The target is a bacteriocin immunity protein from Lactobacillaceae.

Target sequence: MSKETDQANVTALLKAISTAFQDPQVQGDADLSALLVKNSKRLSASGDYHKAAADLNQGLRYWGMAHLHGPKVLNDLYQATIDGTRGRAYQRQPTGFDN

Starting minibinder sequence: SPFSEEEIEEFKRRAAKLVDVVAEKYGLTPKSKELEVHPMKSKEGDLLSAQTVYYDKDGREVPIFFKLLPGKDKIIVYQLNGDEILVN

A model of the two together, with the target as the first chain:
Amino acid sequence: MSKETDQANVTALLKAISTAFQDPQVQGDADLSALLVKNSKRLSASGDYHKAAADLNQGLRYWGMAHLHGPKVLNDLYQATIDGTRGRAYQRQPTGFDN
Amino acid sequence: SPFSEEEIEEFKRRAAKLVDVVAEKYGLTPKSKELEVHPMKSKEGDLLSAQTVYYDKDGREVPIFFKLLPGKDKIIVYQLNGDEILVN
Repeated sequence: MSKETDQANVTALLKAISTAFQDPQVQGDADLSALLVKNSKRLSASGDYHKAAADLNQGLRYWGMAHLHGPKVLNDLYQATIDGTRGRAYQRQPTGFDN
Repeated sequence: SPFSEEEIEEFKRRAAKLVDVVAEKYGLTPKSKELEVHPMKSKEGDLLSAQTVYYDKDGREVPIFFKLLPGKDKIIVYQLNGDEILVN
């Protein structure tokens, strides 16, 4: 674990949040939008990857429990909340269910 | 909630079986033996919802959701992005 690794995880998560926020379904969902804005601001201000990633991870799982359909981008965002907890060896590849 | 306690318990039992069906069909390993089950109220209506996270063959985490709408018999299985998981 190093400052460079933490910075890379922060940068990657901010990029994943920004990419997800560009999706019109995310923009049109008040709960998703609020979750993303809150954690983008927190992450930008503090650089605390683990706190932002944990809140996003939990929020995405909770959102998934309450919705039948979701935007495709959420799978990539979800993985970005996990990648920094597993070290740099893990690839940011889609799961076996992705096309 | 439009769901009785009996309906919730039946959903829990059926969802737990589906956790195993999905694991076997797709070569996944449940991360935990615990199944989170909640009656939910959302903009899309009321539903019973359960969630579990699997590990795939590469060690990635895959959250999978099991959902039942009021008055329906079929439990539908979804990924976070809304893609349905076919069972059977």

All structures and outcomes here are computed predictions, and none has been confirmed by experiment.

The first mutant changes the binder's aspartate 56 to serine in strand 2 and aspartate 83 to glutamate in a loop. It ranks about level with the starting design, which remains the running best. Position 56 has no persistent target contact in either form. Asp83 forms a salt bridge with target Lys72 that the longer glutamate does not keep, which suggests that this charge pair contributes little.

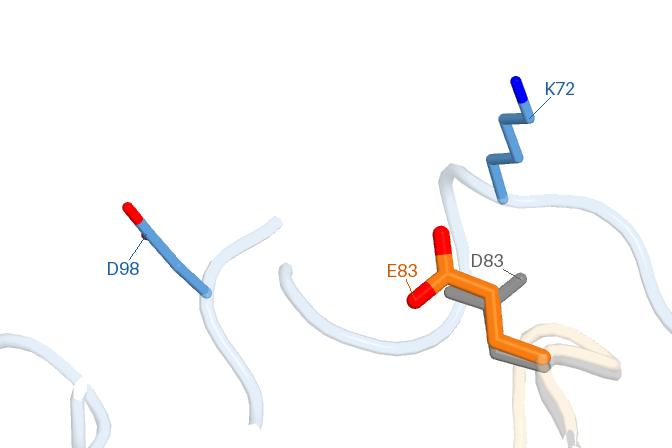
Aspartate 83 to glutamate near target Lys72 and Asp98, with the old side chain gray, the new one orange and target residues blue. In every panel, a dashed line is a polar contact in that particular model; the description keeps to bonds found in a majority of the models.

Changing aspartate 56 to asparagine and loop leucine 80 to glutamate gives a mutant that scores far below the running best. The prediction cannot place it reliably on the target. Binder Leu80 normally nestles against target Leu60, Leu74 and Tyr78, a nonpolar patch where a carboxylate would be costly to bury. Since position 56 lies outside the interface, Glu80 is the likelier cause.

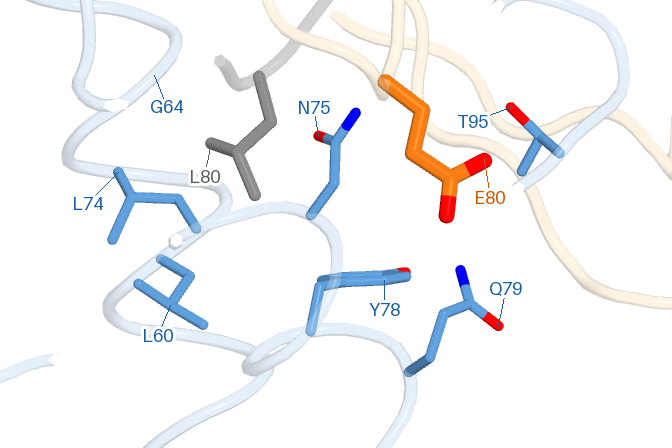
Leucine 80 to glutamate, overlaid on the earlier design's pose, near target Leu60, Leu74 and Tyr78.

With valine 53 to isoleucine in strand 2 and lysine 67 to phenylalanine in strand 3, the design ranks far higher and becomes the running best. Val53 only grazes target Arg61 and Tyr78, whereas the larger isoleucine packs against Arg61. Phe67 gives up the lysine's hydrogen bonds to the backbone of target Gly64 and His67 but still lies against Met65 and Leu68, nonpolar neighbors that plausibly suit a ring better than a charge. Hydrogen bonds also appear from binder Glu61 to target Tyr78 and from binder Gln79 to target Asn75. Neither mutation is tested alone, so the credit cannot be divided.

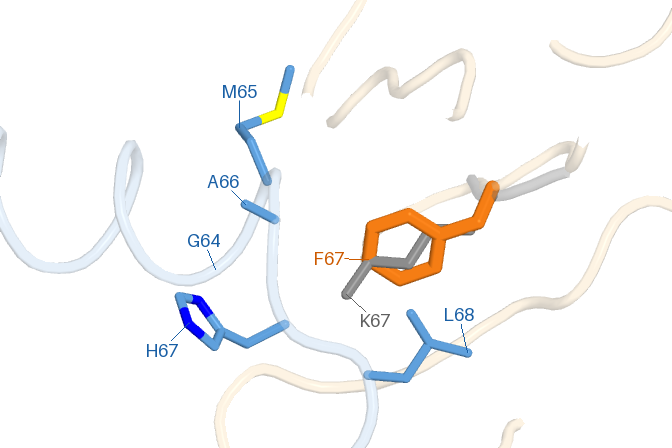
Lysine 67 to phenylalanine beside target Gly64, Met65, His67 and Leu68.

A strand 3 mutant, glutamate 61 to valine with proline 63 to valine, ranks far worse than the new running best. Val61 retains the backbone hydrogen bond to target Gln79 and the packing on Ile82, but can only rest against target Tyr78, to which the glutamate hydrogen-bonds. Val63 touches that tyrosine as the proline does. The missing bond may matter, as may the loss of proline's backbone constraint.

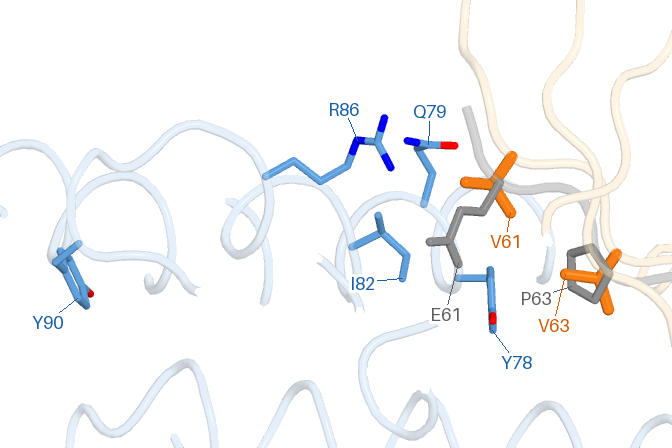
Glutamate 61 to valine and proline 63 to valine near target Tyr78, Gln79 and Ile82.

Leucine 18 to alanine in helix 1, alanine 50 to serine in strand 2 and proline 70 to leucine in a loop are made together. This mutant scores above the running best and replaces it, carrying Ile53 and Phe67 forward. Positions 18 and 70 make no lasting target contact before or after, and position 50 only brushes target Met65 in both forms. Binder Glu44 newly packs against target Leu68, but the mutated residues' own contacts do not explain the gain.

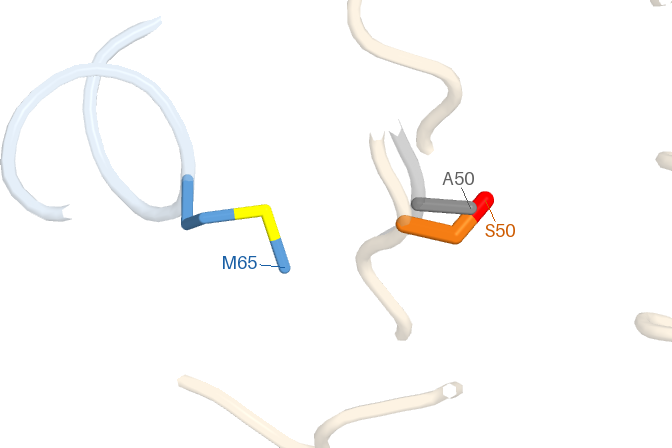
Alanine 50 to serine next to target Met65.

Mutating glutamine 51 to arginine in strand 2 and phenylalanine 65 to methionine in strand 3 puts the design far below the running best. No reliable complex is predicted. Binder Gln51 ordinarily hydrogen-bonds to the backbone of target Arg61 and packs on Arg61 and Met65, while binder Phe65 covers Arg61, Gly64 and Met65. An arginine could be repelled by target Arg61, and a flexible methionine may cover the helix surface at Gly64 less well than a flat ring.

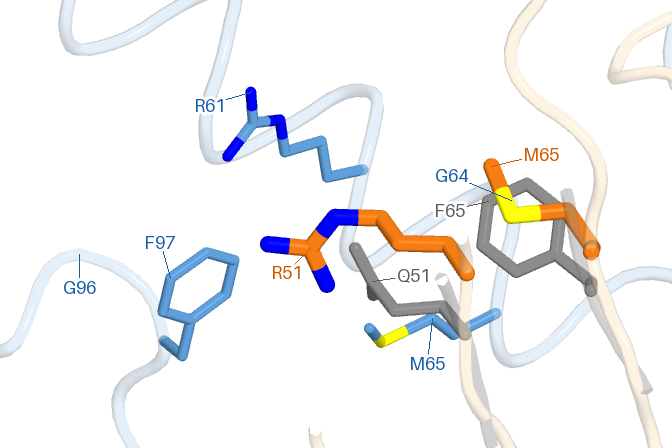
Glutamine 51 to arginine and phenylalanine 65 to methionine near target Arg61, Gly64 and Met65.

The next mutant combines glutamine 51 to histidine, phenylalanine 67 to tyrosine and aspartate 83 to glycine. It ranks far lower than the running best. His51 keeps its packing and hydrogen-bonds to target Arg61, and Tyr67 adds a bond to the backbone of target Gly64. However, Gly83 has no salt bridge to target Lys72, binder Glu44 leaves target Leu68, and binder Gln79 and Asn81 lose their hydrogen bonds to target Asn75. These wider losses may outweigh the new bond, but cannot be traced to one mutation.

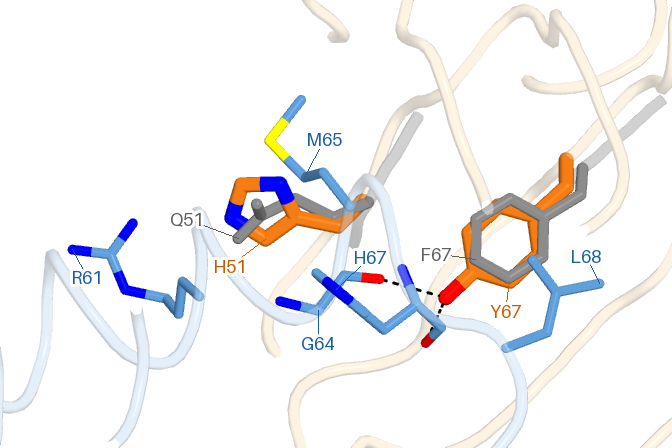
Phenylalanine 67 to tyrosine and glutamine 51 to histidine near target Arg61, Gly64, Met65 and Leu68.

Serine 49 to phenylalanine and isoleucine 53 to leucine in strand 2, joined by glutamate 61 to methionine, yield a design that ranks far worse than the running best. Its position on the target is uncertain. Binder Ser49 normally sits close enough to hydrogen-bond to the backbone of target Met65, where a bulky ring may not fit. Methionine cannot reproduce the glutamate's bond to target Tyr78, and leucine may meet target Arg61 differently from isoleucine.

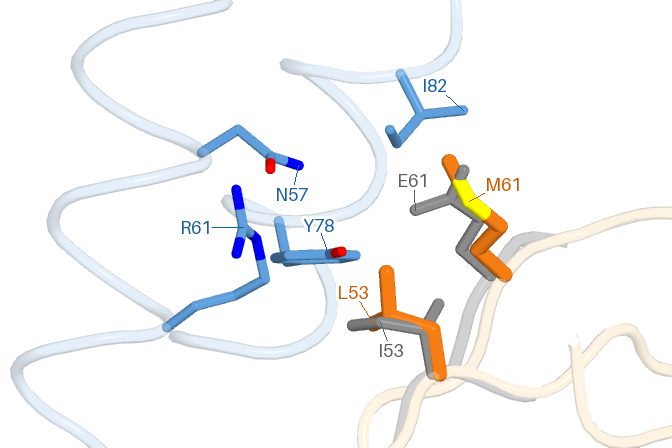
Glutamate 61 to methionine and isoleucine 53 to leucine, overlaid on the earlier design's pose, near target Arg61, Tyr78 and Ile82.

In strand 3, arginine 60 to serine, glutamate 61 to glutamine and proline 63 to methionine together score far below the running best. The prediction finds no dependable binding arrangement. The original residues form a continuous contact, with Arg60 against target Gln79, Glu61 reaching target Tyr78, Gln79 and Ile82, and Pro63 against target Tyr78. Every mutant that replaces Glu61 falls sharply, although each carries other mutations too.

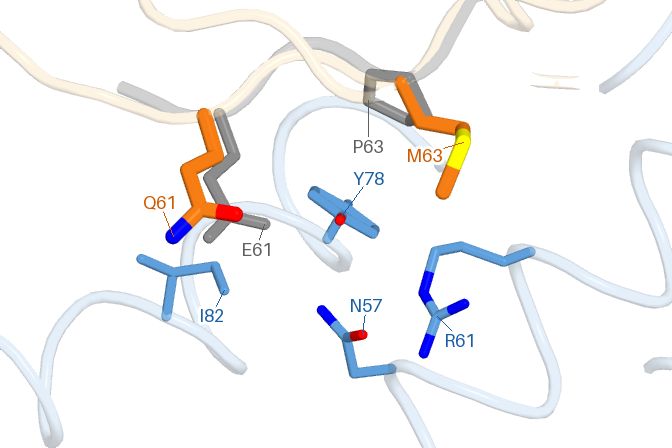
Glutamate 61 to glutamine and proline 63 to methionine, overlaid on the earlier design's pose, near target Tyr78 and Ile82.

Another mutant takes serine 50 to threonine, tyrosine 78 to phenylalanine in strand 4 and asparagine 81 to valine in the following loop. It ranks far lower than the running best, and its placement is unresolved. Binder Tyr78 ordinarily packs on target Leu68 and His69, and binder Asn81 lies against target Lys72 and Asn75, bonding to the latter through its backbone. A branched, nonpolar valine may suit that polar site or the loop's shape poorly, though loss of the tyrosine hydroxyl could also contribute.

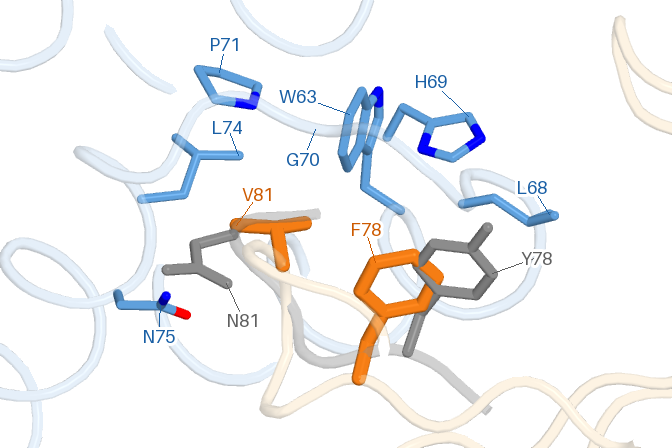
Asparagine 81 to valine and tyrosine 78 to phenylalanine near target Leu68, His69 and Asn75.

When tyrosine 78 to methionine is combined with the loop mutations leucine 80 to tyrosine and glycine 82 to arginine, the design scores far below the running best. Met78 hardly reaches target Leu68 and His69. Tyr80 hydrogen-bonds to the backbone of target Leu60 and still packs on Leu60 and Leu74, but trades target Tyr78 for Asn75, which Arg82 also touches. Binder Asn81 shifts from target Lys72 toward His69 and loses its backbone bond to Asn75, while binder Gln79 and Tyr80 gain such bonds. Binder Gln51 also loses its bond to target Arg61. The bulkier loop appears to reseat itself less favorably.

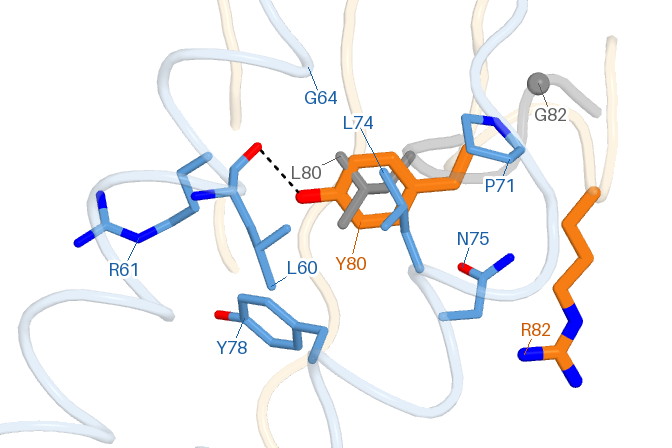
Leucine 80 to tyrosine and glycine 82 to arginine near target Leu60, Leu74, Asn75 and Tyr78.

Alanine 23 to glycine in helix 1, serine 50 to alanine and tyrosine 78 to lysine give a mutant that ranks worse than the running best. Position 23 stays clear of the target, and position 50 remains marginal. Lys78 keeps contact with target Leu68 and bonds to the backbone of His67, and binder Asn81 gains a backbone bond to target Gly70. Position 78 no longer packs on His69, however, and binder Ile76 comes away from Leu68, so the new polar contacts seem not to repay the lost packing.

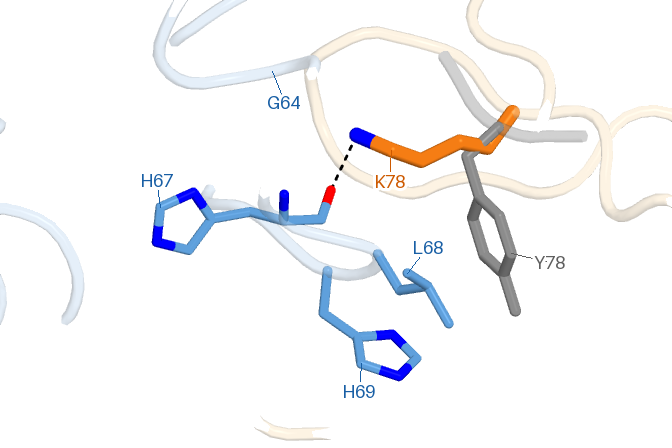
Tyrosine 78 to lysine beside target His67, Leu68 and His69.

Pairing lysine 41 to arginine in strand 1 with tyrosine 78 to alanine places the design below the running best. Either residue at position 41 only skims target Ala66. Ala78 scarcely touches target Leu68 and misses His69, and binder Ile76 again loses Leu68. As with the lysine, this suggests that the tyrosine ring both covers the target loop and supports neighboring packing.

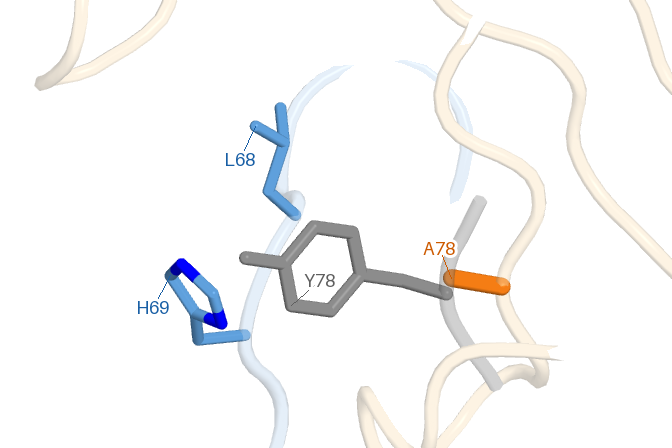
Tyrosine 78 to alanine beside target Leu68 and His69.

The strand 3 mutations glycine 59 to threonine and phenylalanine 65 to tyrosine leave the ranking about the same, and the running best stands. Position 59 has only glancing contact with target Arg86 either way. Tyr65 still covers target Gly64 and Met65 and exchanges packing on Arg61 for a hydrogen bond to its backbone, while binder Gln51 slips off Met65. The site appears to accept either aromatic ring.

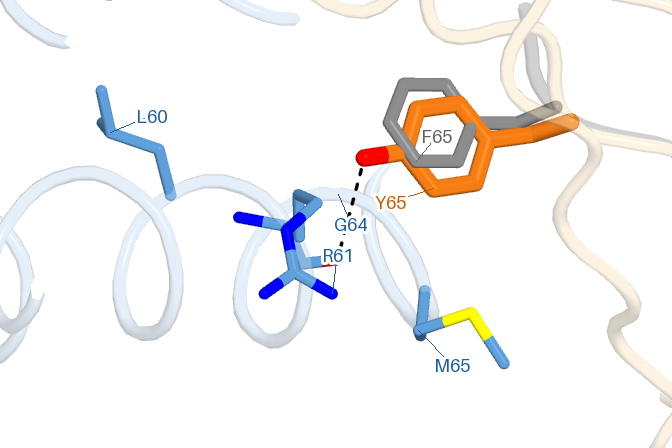
Phenylalanine 65 to tyrosine near target Arg61, Gly64 and Met65.

A strand 2 mutant with serine 50 to threonine and isoleucine 53 to glutamate scores about even with the running best and is not carried forward. Thr50 has no lasting target contact, while Glu53 keeps the packing on target Arg61 and adds a salt bridge. The binder also shifts, bringing its Pro63 onto target Asn75 and its Ile64 onto Arg61, but its Lys31 near the like-charged Arg86. Binder Gln51 loses its bond to Arg61 and its packing on Met65, and Glu44 leaves Leu68. The gains and losses appear to cancel.

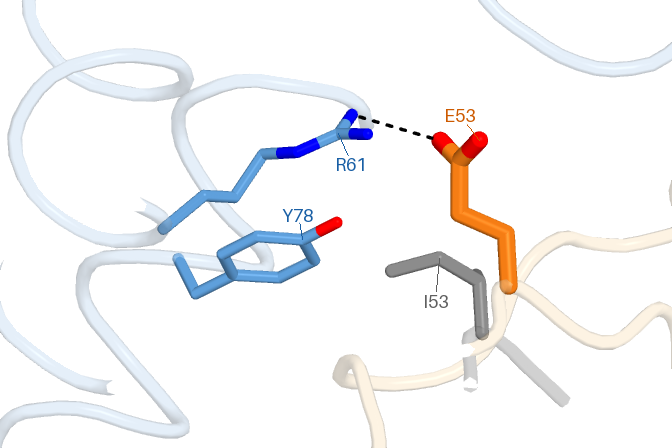
Isoleucine 53 to glutamate near target Arg61 and Tyr78.

With leucine 80 to tyrosine and aspartate 83 to alanine, the design ranks far worse than the running best. Tyr80 bonds to the backbone of target Leu60 and touches Leu74 and Asn75, but no longer packs on Leu60 or target Tyr78. Binder Gln79 and Asn81 lose their bonds to Asn75, although binder Tyr78 gains one to the backbone of target Gly70. Ala83 forfeits the salt bridge to target Lys72, a loss tolerated with Glu83, so an oversized residue at position 80 is the more probable cause.

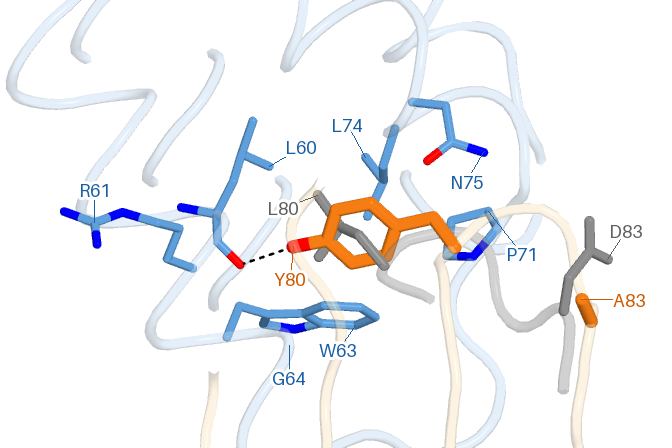
Leucine 80 to tyrosine and aspartate 83 to alanine near target Leu60, Leu74 and Asn75.

Lysine 41 to isoleucine, tyrosine 78 to histidine and asparagine 81 to histidine produce a mutant that scores far below the running best. Ile41 stays peripheral to target Ala66. His78 retains packing on target Leu68 and His69 and bonds to the Leu68 backbone, His81 contacts target Lys72 and bonds to Asn75, and binder Gly82 gains a backbone bond to target Gly70. Farther away, binder Gln51 loses its bond to target Arg61 and its packing on Met65, and Ile53 leaves Arg61. Local gains may therefore come at the expense of the fit along strand 2.

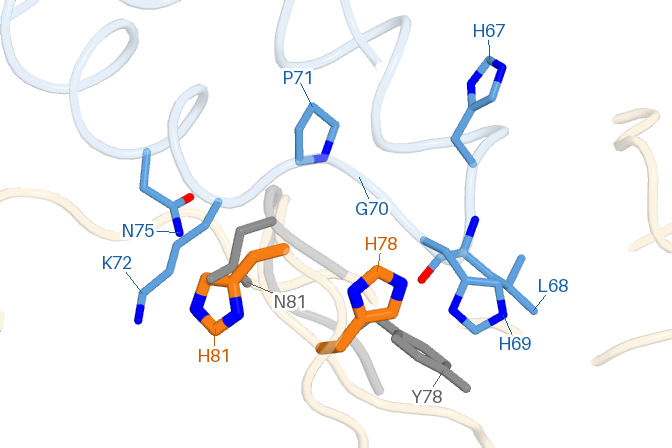
Asparagine 81 to histidine and tyrosine 78 to histidine near target Leu68, His69, Lys72 and Asn75.

The best design overall carries leucine 18 to alanine, alanine 50 to serine, valine 53 to isoleucine, lysine 67 to phenylalanine and proline 70 to leucine. It ranks far higher than the starting design, and its interface is predicted with confidence.

Final sequence: SPFSEEEIEEFKRRAAKAVDVVAEKYGLTPKSKELEVHPMKSKEGDLLSSQTIYYDKDGREVPIFFFLLLGKDKIIVYQLNGDEILVN

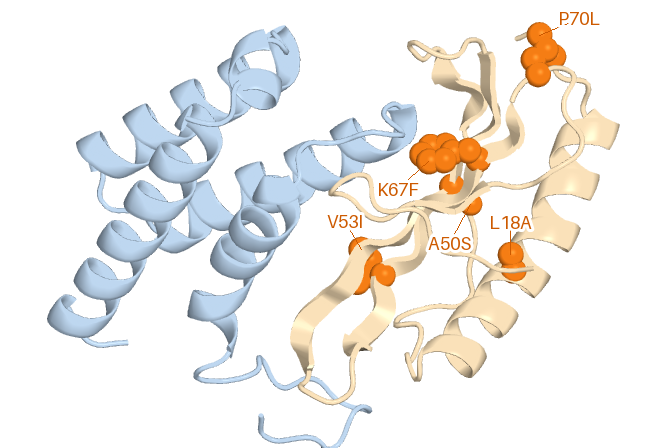
The final complex, with the target pale blue, the binder pale orange and side chains that differ from the start as orange spheres.

The predictions favor a binder whose sheet packs closely over target Arg61, Gly64, Met65 and Leu68. On the binder, this means phenylalanine at 67 together with isoleucine at 53, and an aromatic ring at 65. Glutamate is tolerated at 53, opposite target Arg61. A small Ser49 and a neutral Gln51 bond to the target backbone, while His38 and Met40 add packing on target Met65.

Around target Leu60, Leu74 and Tyr78, the predictions favor a nonpolar residue of leucine's size at binder position 80. They also favor keeping binder Tyr78 against target Leu68 and His69, binder Glu61 and Pro63 against target Tyr78, and binder Gln79 and Asn81 bonded to target Asn75. The salt bridge from binder Asp83 appears less important.

The changes to avoid, inferred mostly from combined mutants, are a charge or a large ring at 80, bulk at 49, a positive charge at 51 and loss of the ring at 65 or 78. Added hydrogen bonds and salt bridges bring no predicted benefit when existing packing and bonds are lost with them.